Designing a minibinder against a BrnA family antitoxin

Nonpolar side chains lie close to charged ones at this site on the BrnA antitoxin family protein of Paracoccus cavernae. A binder must cover a mixed surface, where shedding water is favorable in some places and costly in others. Structures and changes in binding are computed here, with nothing measured in the lab.

Target sequence: MKIAWDEPKRRANIGKHGFDFSDLTVEFFLSATIIRAHSERLAAIGTLKKGTVVTIYMELGTEALSVISLRSASKRRDKSMKEFDPKHATEHGYTREDWEAVDSRELTDAELSTARPFVAAFPEAAEKTRKSLGRPKAANPKVAVSLRLDPDVVEAFKRGGDGWQTRMNEALRKAAHLSTSSMSATRS

Starting binder, 87 residues in three helices: QSILQSAQQSINAAIYGIESGEIPTSNPEELLAKLEKLLPEFLKDILDMGDDEDEEEQEQRIYDKHQPKFDEILAEILKGMAEYAAQ

Modelled complex:
Amino acid sequence: MKIAWDEPKRRANIGKHGFDFSDLTVEFFLSATIIRAHSERLAAIGTLKKGTVVTIYMELGTEALSVISLRSASKRRDKSMKEFDPKHATEHGYTREDWEAVDSRELTDAELSTARPFVAAFPEAAEKTRKSLGRPKAANPKVAVSLRLDPDVVEAFKRGGDGWQTRMNEALRKAAHLSTSSMSATRS
Amino acid sequence: QSILQSAQQSINAAIYGIESGEIPTSNPEELLAKLEKLLPEFLKDILDMGDDEDEEEQEQRIYDKHQPKFDEILAEILKGMAEYAAQ
Repeated sequence: MKIAWDEPKRRANIGKHGFDFSDLTVEFFLSATIIRAHSERLAAIGTLKKGTVVTIYMELGTEALSVISLRSASKRRDKSMKEFDPKHATEHGYTREDWEAVDSRELTDAELSTARPFVAAFPEAAEKTRKSLGRPKAANPKVAVSLRLDPDVVEAFKRGGDGWQTRMNEALRKAAHLSTSSMSATRS
Repeated sequence: QSILQSAQQSINAAIYGIESGEIPTSNPEELLAKLEKLLPEFLKDILDMGDDEDEEEQEQRIYDKHQPKFDEILAEILKGMAEYAAQ
């Protein structure tokens, strides 16, 4: 998977939103949630070092994407929204059209309802990208959410017979999360 | 990593795992429907975060709002896996 953009739009986006398209990686998209927006655009919600972001993009065939905009996921935290400054644009090599094309429209509730993980929405692209990165990554978050296993959860796995601890560990490694099960329990 | 990033990744992993069959369950369609309802609600609260409050307090509030529902679904996933394994 290749990440492409129009260079003047990258410079406009830095001015408008404070984010650089070049910070986007294939790893970002592999762990992102995808939303289908209007006009055949896609939105990816994920995390960069500066925080949670939304990038608007379009598919370029089956193996590339074209980034249109990148901003803070929170519209209220997108403090880089300014009026177009012709001097800044000339100095940094973009036009008013580039600035206006770098969109900041809010996603609607209907659009949000289409949310799916990238790997679920584009399974072939995800598999191809994972292979080009070498080993399958551990896409597992290092979730250090406090996890306490309630005794009734442990007992349910024990009823499946020998090997229950291995099954539970494998389940947790796949389902992932250290969200804790706050389930009430009898003792274990 | 923030607690919201971790929560998003956990929801995503559950959806993918059940849909792909890597998490075999007795009731995959029911579990997917619940997860696919939770995910947009969680994302909407992230999109509505402001900068007029402490960021960590907002993140914790969003986590505390959605995590009990996700924990409920996670318990159902574990139960479905145990039922599947017992067949």

Each step makes several swaps in the incumbent, the best design so far, and the outcome belongs to the whole set. Swapped residues are always the binder's.

1. What comes of arginine in place of Leu43, glutamate in place of Gln67 and arginine in place of Asp71? The variant scores far below the incumbent. Leu43, on helix 2, rests against target Thr33 and Ile45, while the two helix 3 positions have no regular partner. The variant cannot be placed reliably, plausibly because a charge fits poorly where leucine was packed.

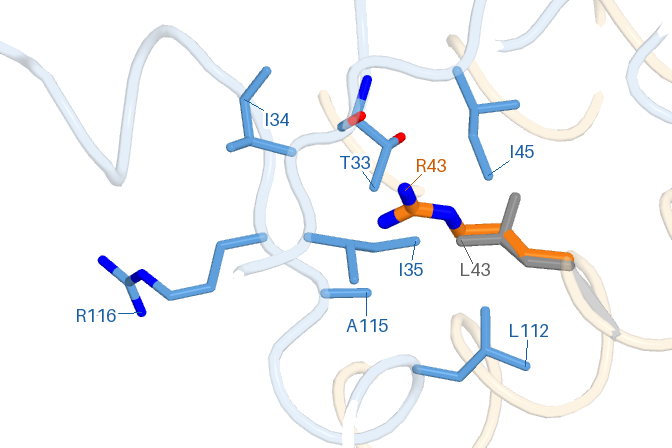
Arginine (orange) in place of Leu43 (gray), overlaid on the incumbent's pose, with target residues including Thr33 and Ile45 in blue. Dashes in these pictures mark polar contacts in a single prediction; the text follows the consensus of the predictions, so the two can differ.

2. How does the binder fare with alanine in place of both Ser6 and Pro40, and asparagine in place of Asp71? The modelled interface deteriorates. Pro40, on helix 2, lies against target Leu112 and Ser113, which alanine only grazes, and the binder shifts. Positions 6 and 71 make no lasting contact either way, so losing the proline ring is the likeliest cause.

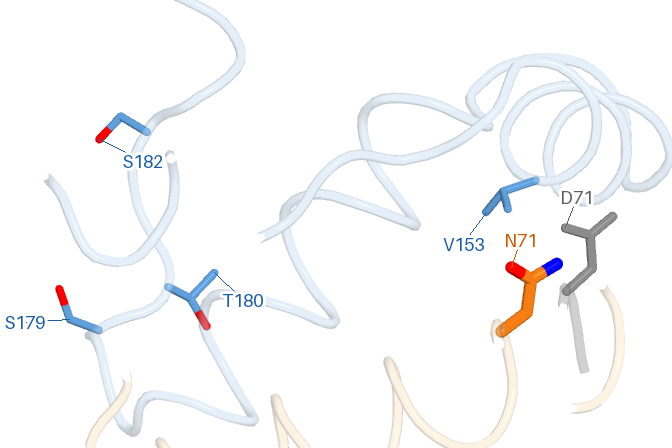
Asparagine in place of Asp71, with target Val153, Ser179, Thr180 and Ser182.

3. What about alanine in place of Pro40, tyrosine in place of Met49 and leucine in place of Asp71? This scores far below the incumbent. Met49, in the loop after helix 2, lies along target Arg77 and hydrogen-bonds through its backbone to target Ser74. The stiffer, bulkier tyrosine keeps neither interaction, Ala40 again loosens the packing, and the pose moves. Leu71 finds no partner.

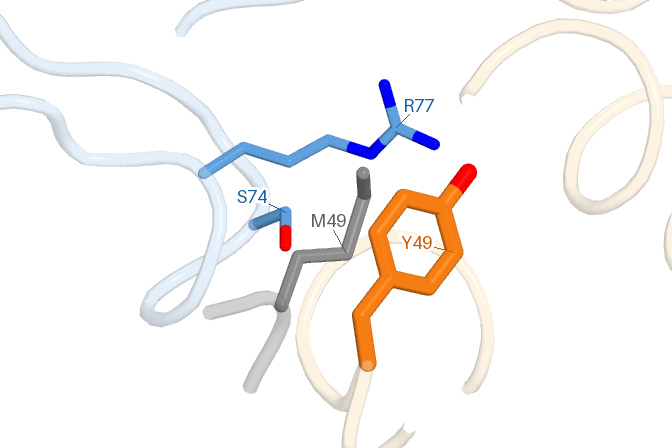
Tyrosine in place of Met49, with target Ser74 and Arg77.

4. What follows from methionine in place of Leu43, phenylalanine in place of Asp52 and valine in place of Ala82? The modelled interface deteriorates sharply. Met43 retains leucine's partners and Val82 has none, but Phe52 cannot form the loop's salt bridge to target Arg76. That loss may outweigh new packing elsewhere, such as binder Leu39 against target Arg116.

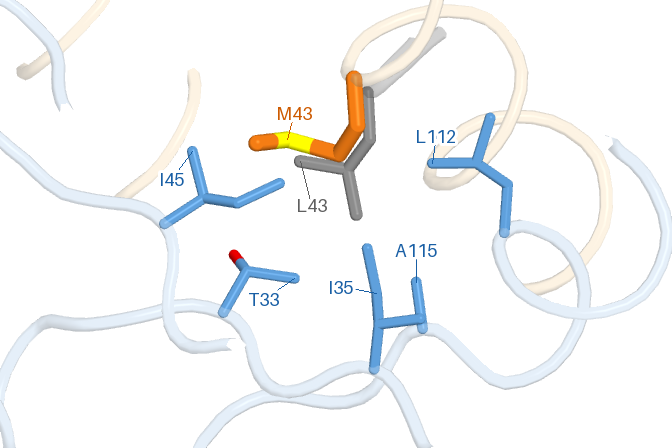
Methionine in place of Leu43, with target Thr33, Ile45 and Leu112.

5. What happens with alanine in place of Ser10, aspartate in place of Glu55 and leucine in place of Phe70? The variant scores about level with the incumbent, which stays. Although shorter, Asp55 keeps the negative charge and the salt bridge from helix 3 to target Arg77. The pose shifts, and binder Glu59 also pairs with that arginine. Neither Ala10 nor Leu70 engages the target.

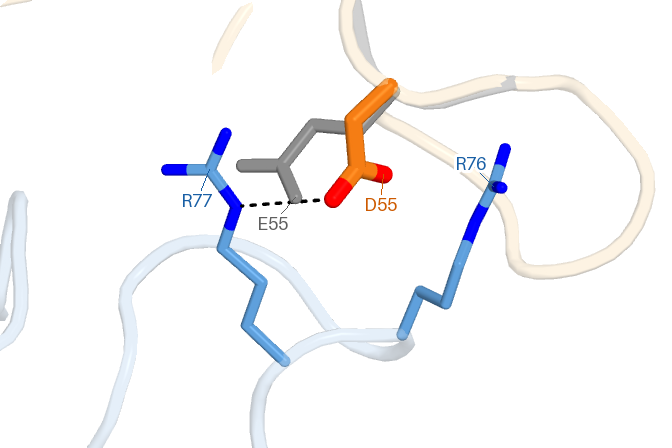
Aspartate in place of Glu55, with target Arg76 and Arg77 and the old binder overlaid on the new pose.

6. And asparagine in place of Lys44, serine in place of Gln67 and tyrosine in place of Leu74? The result scores below the incumbent. On helix 2, neutral Asn44 still meets target Leu112 but gives up lysine's salt bridge to target Asp109. The binder shifts, Ser67 stays free, and Tyr74 reaches target Leu147, apparently without making up the loss.

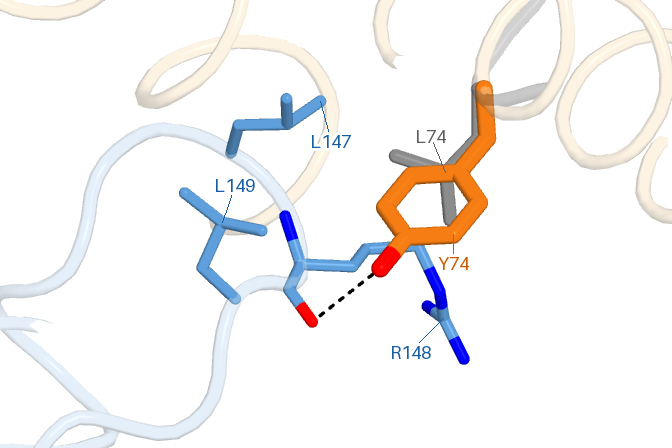
Tyrosine in place of Leu74, with target Leu147, Arg148 and Leu149 and the old binder overlaid on the new pose.

7. What is the effect of glycine in place of Ser10, lysine in place of Glu22 and methionine in place of Leu74? The modelled interface improves, and all three swaps enter the incumbent. On helix 3, flexible Met74 gains packing against target Leu147, and binder Asp71 now meets target Arg148. These contacts may help, though Gly10 and Lys22, which lack stable partners, could act indirectly.

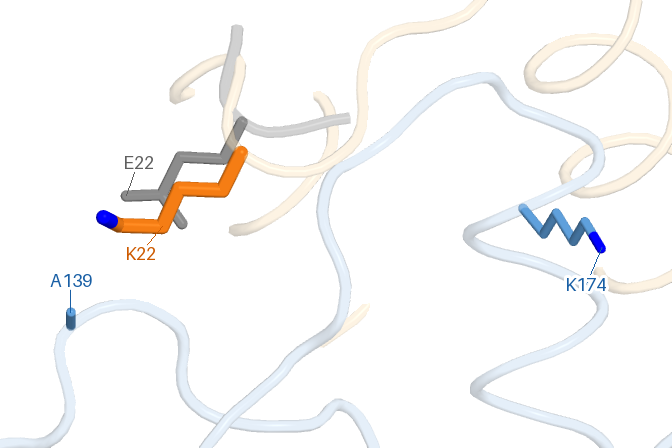
Lysine in place of Glu22, with target Ala139 and Lys174.

8. What comes of valine in place of Glu19, alanine in place of Pro40 and phenylalanine in place of Asp71? The variant scores far below the new incumbent. Valine removes helix 1's salt bridge to target Arg116, and alanine only skims target Ser113, where proline packed. Position 71 trades target Arg148 for Leu147. The two losses plausibly add up.

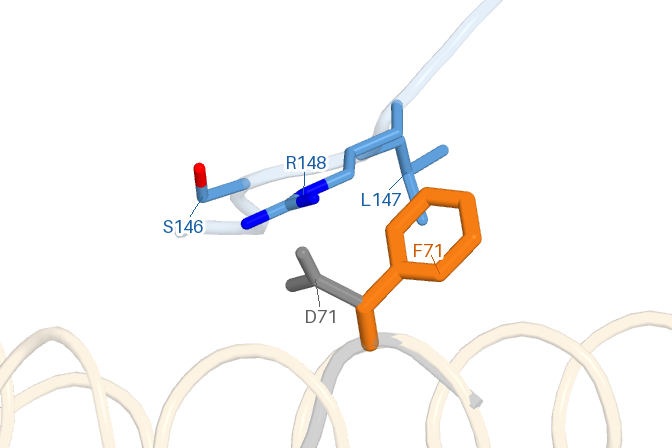
Phenylalanine in place of Asp71, with target Ser146, Leu147 and Arg148.

9. How about serine in place of Gly10, alanine in place of Pro40 and asparagine in place of Asp71? The modelled interface deteriorates greatly. Asn71 leaves target Arg148 for Ser146 and Leu147, hydrogen-bonding to the serine's backbone, while binder Ser10 adds no contact. Ala40 once more has little hold on the target, which suggests that the proline matters.

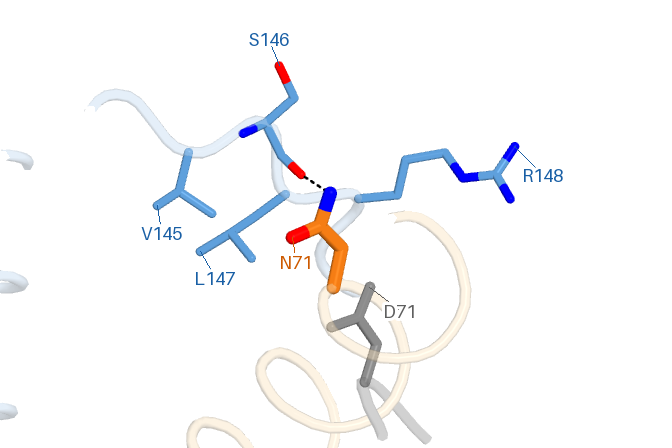
Asparagine in place of Asp71, with target Val145 through Arg148.

10. What results from methionine in place of Glu36, valine in place of Leu47 and alanine in place of Met74? This design scores above the incumbent and replaces it. On helix 2, the smaller Val47 still fits against target Ala73 and Leu112. Its backbone hydrogen bond to target Lys75 disappears, while the backbone of binder Asp48 gains one to target Arg76. Met36 forfeits a salt bridge to target Arg116, and helix 3 lets go of target Leu147 and Arg148. The contacts do not readily explain the gain.

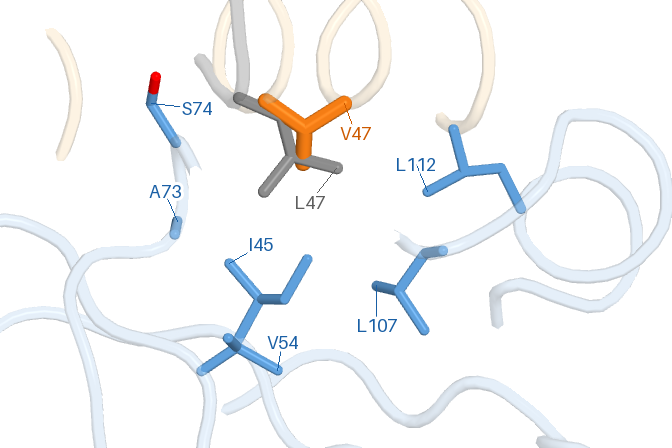
Valine in place of Leu47, with target Ile45, Ala73 and Leu112.

11. What happens with threonine in place of Gly10, phenylalanine in place of Leu43 and arginine in place of Lys44? The modelled interface deteriorates. Phe43 and Arg44 keep the same partners, salt bridge included, and Thr10 brushes target Gln165. The binder moves, however, and its Ile23 leaves target Ala175. Extra bulk on helix 2 may disturb the fit.

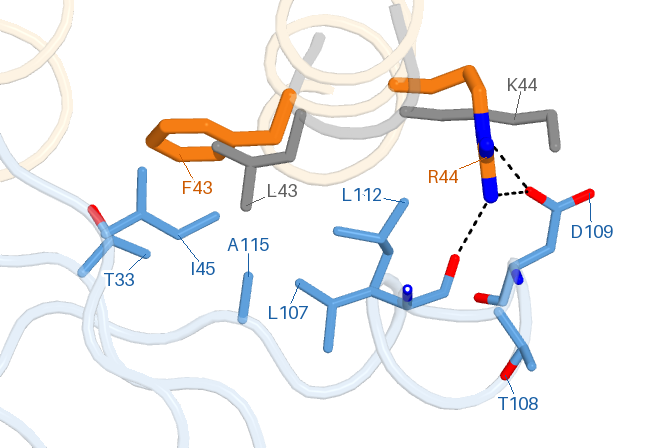
Phenylalanine in place of Leu43 and arginine in place of Lys44, with target Thr33, Ile45, Asp109 and Leu112.

12. What about methionine in place of both Ala13 and Ala75, and leucine in place of Ala82? The modelled interface is essentially as good as before, and the incumbent stays. Position 13 moves from target Ala176 to Val143, and position 75 from target Val153 to Arg148 and Leu149. In the shifted pose, Leu82 loses target Phe157 and binder Ile23 loses target Ala175. The larger side chains seem merely to exchange one set of contacts for another.

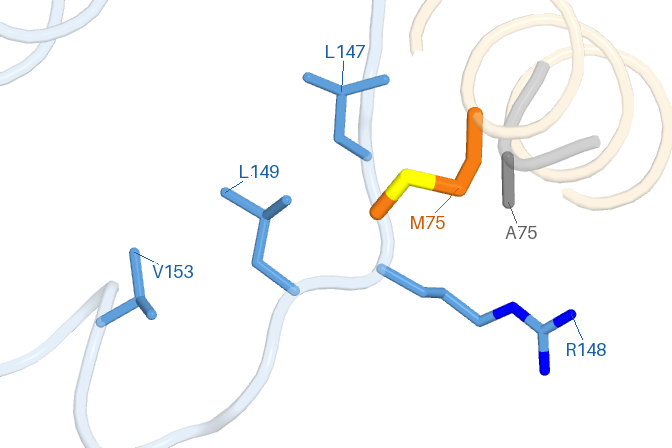
Methionine in place of Ala75, with target Arg148, Leu149 and Val153.

13. How does the binder fare with proline in place of Ala13, leucine in place of Lys22 and aspartate in place of Leu43? It scores far below the incumbent, and no trustworthy pose emerges. Aspartate would bring a charge against target Thr33 and Ile45, while proline may kink helix 1 where alanine met target Ala176. Either could be responsible. Lys22 had only a glancing contact with target Lys174.

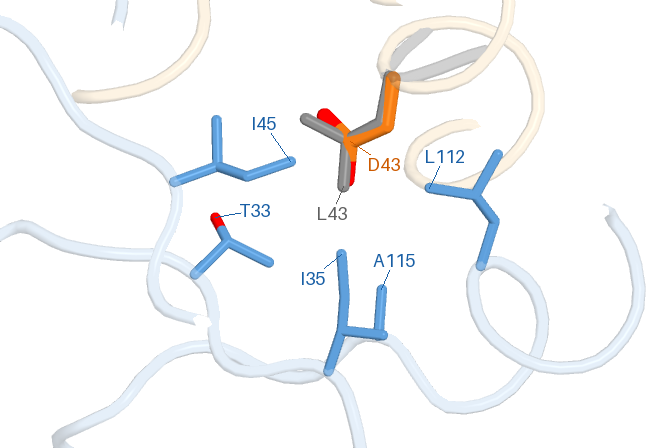
Aspartate in place of Leu43, overlaid on the incumbent's pose, with target Thr33, Ile35 and Ile45.

14. What follows from glutamine in place of Leu39, asparagine in place of Met49 and valine in place of Phe70? The modelled interface deteriorates steeply. Gln39 brings a polar amide to leucine's spot against target Thr33 and Ala115, and Val70 has no partner. Asn49 hydrogen-bonds to target Ser74 but no longer covers target Arg77. Binder Asp51 and Glu55 also lose their hold on that arginine, and binder Asp48 its bond to target Arg76. A new hydrogen bond from binder Gln58 to target Arg77 appears insufficient.

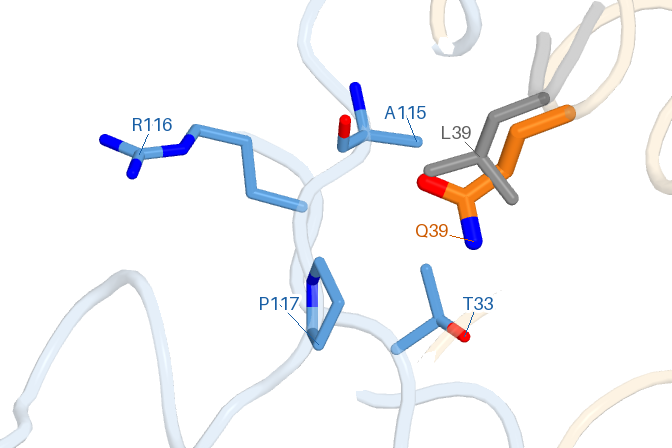
Glutamine in place of Leu39, with target Thr33, Ala115, Arg116 and Pro117.

15. What is the effect of arginine in place of Ser6, aspartate in place of Met49 and lysine in place of Gly50? The variant scores below the incumbent. Asp49 forms a salt bridge to target Arg77, and binder Asp48 one to target Lys75, while Arg6 and Lys50 find no steady partner. Methionine's packing is lost, as are backbone hydrogen bonds from binder positions 48 and 50 to target Arg76 and Arg77. Added charge pairs seem not to replace the loop's close fit.

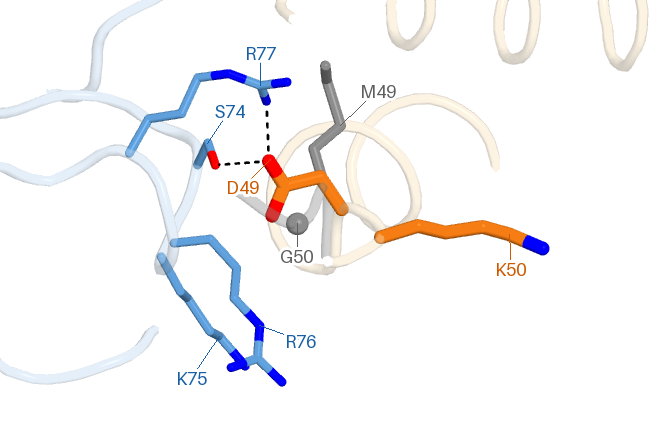
Aspartate in place of Met49 and lysine in place of Gly50, with target Ser74 through Arg77.

The best design overall comes from step 10. It differs from the start at Gly10, Lys22, Met36, Val47 and Ala74, scores above it, and has a confidently predicted interface.

Final sequence: QSILQSAQQGINAAIYGIESGKIPTSNPEELLAKLMKLLPEFLKDIVDMGDDEDEEEQEQRIYDKHQPKFDEIAAEILKGMAEYAAQ

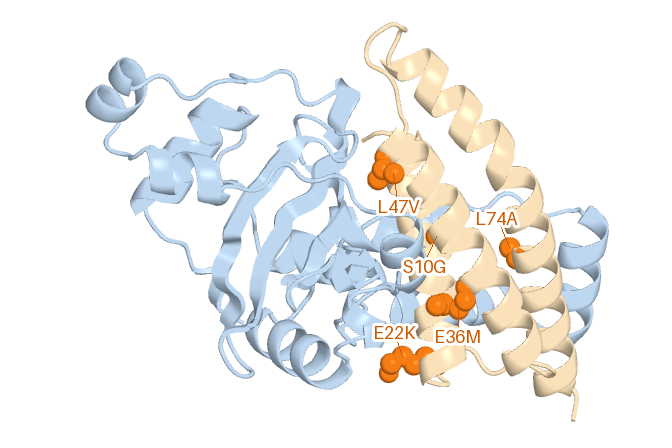
The final complex, with the target pale blue, the binder pale orange and side chains that differ from the start as orange spheres.

The predictions favor a nonpolar face on helix 2: Leu39 and Leu43 against target Thr33, Ile45 and Ala115, Pro40 against target Ser113, and a compact Val47 against target Ala73 and Leu112. Around it they favor complementary charges, with binder Glu19 facing target Arg116, binder Lys44 facing target Asp109, and acidic residues at binder positions 52 and 55 near target Arg76 and Arg77. The loop does best with Met49 and Gly50 along target Arg77. Binder Gln8 and Asn12 hydrogen-bond to target Thr33, and binder Tyr16, Leu78 and Met81 add nonpolar packing, though no swap tests these.

With the caution that no swap is tried alone, the predictions argue against charge or aromatic bulk at binder position 43, alanine at 40, polar or aromatic replacements at 49, and removing the charges at 19, 44 or 52.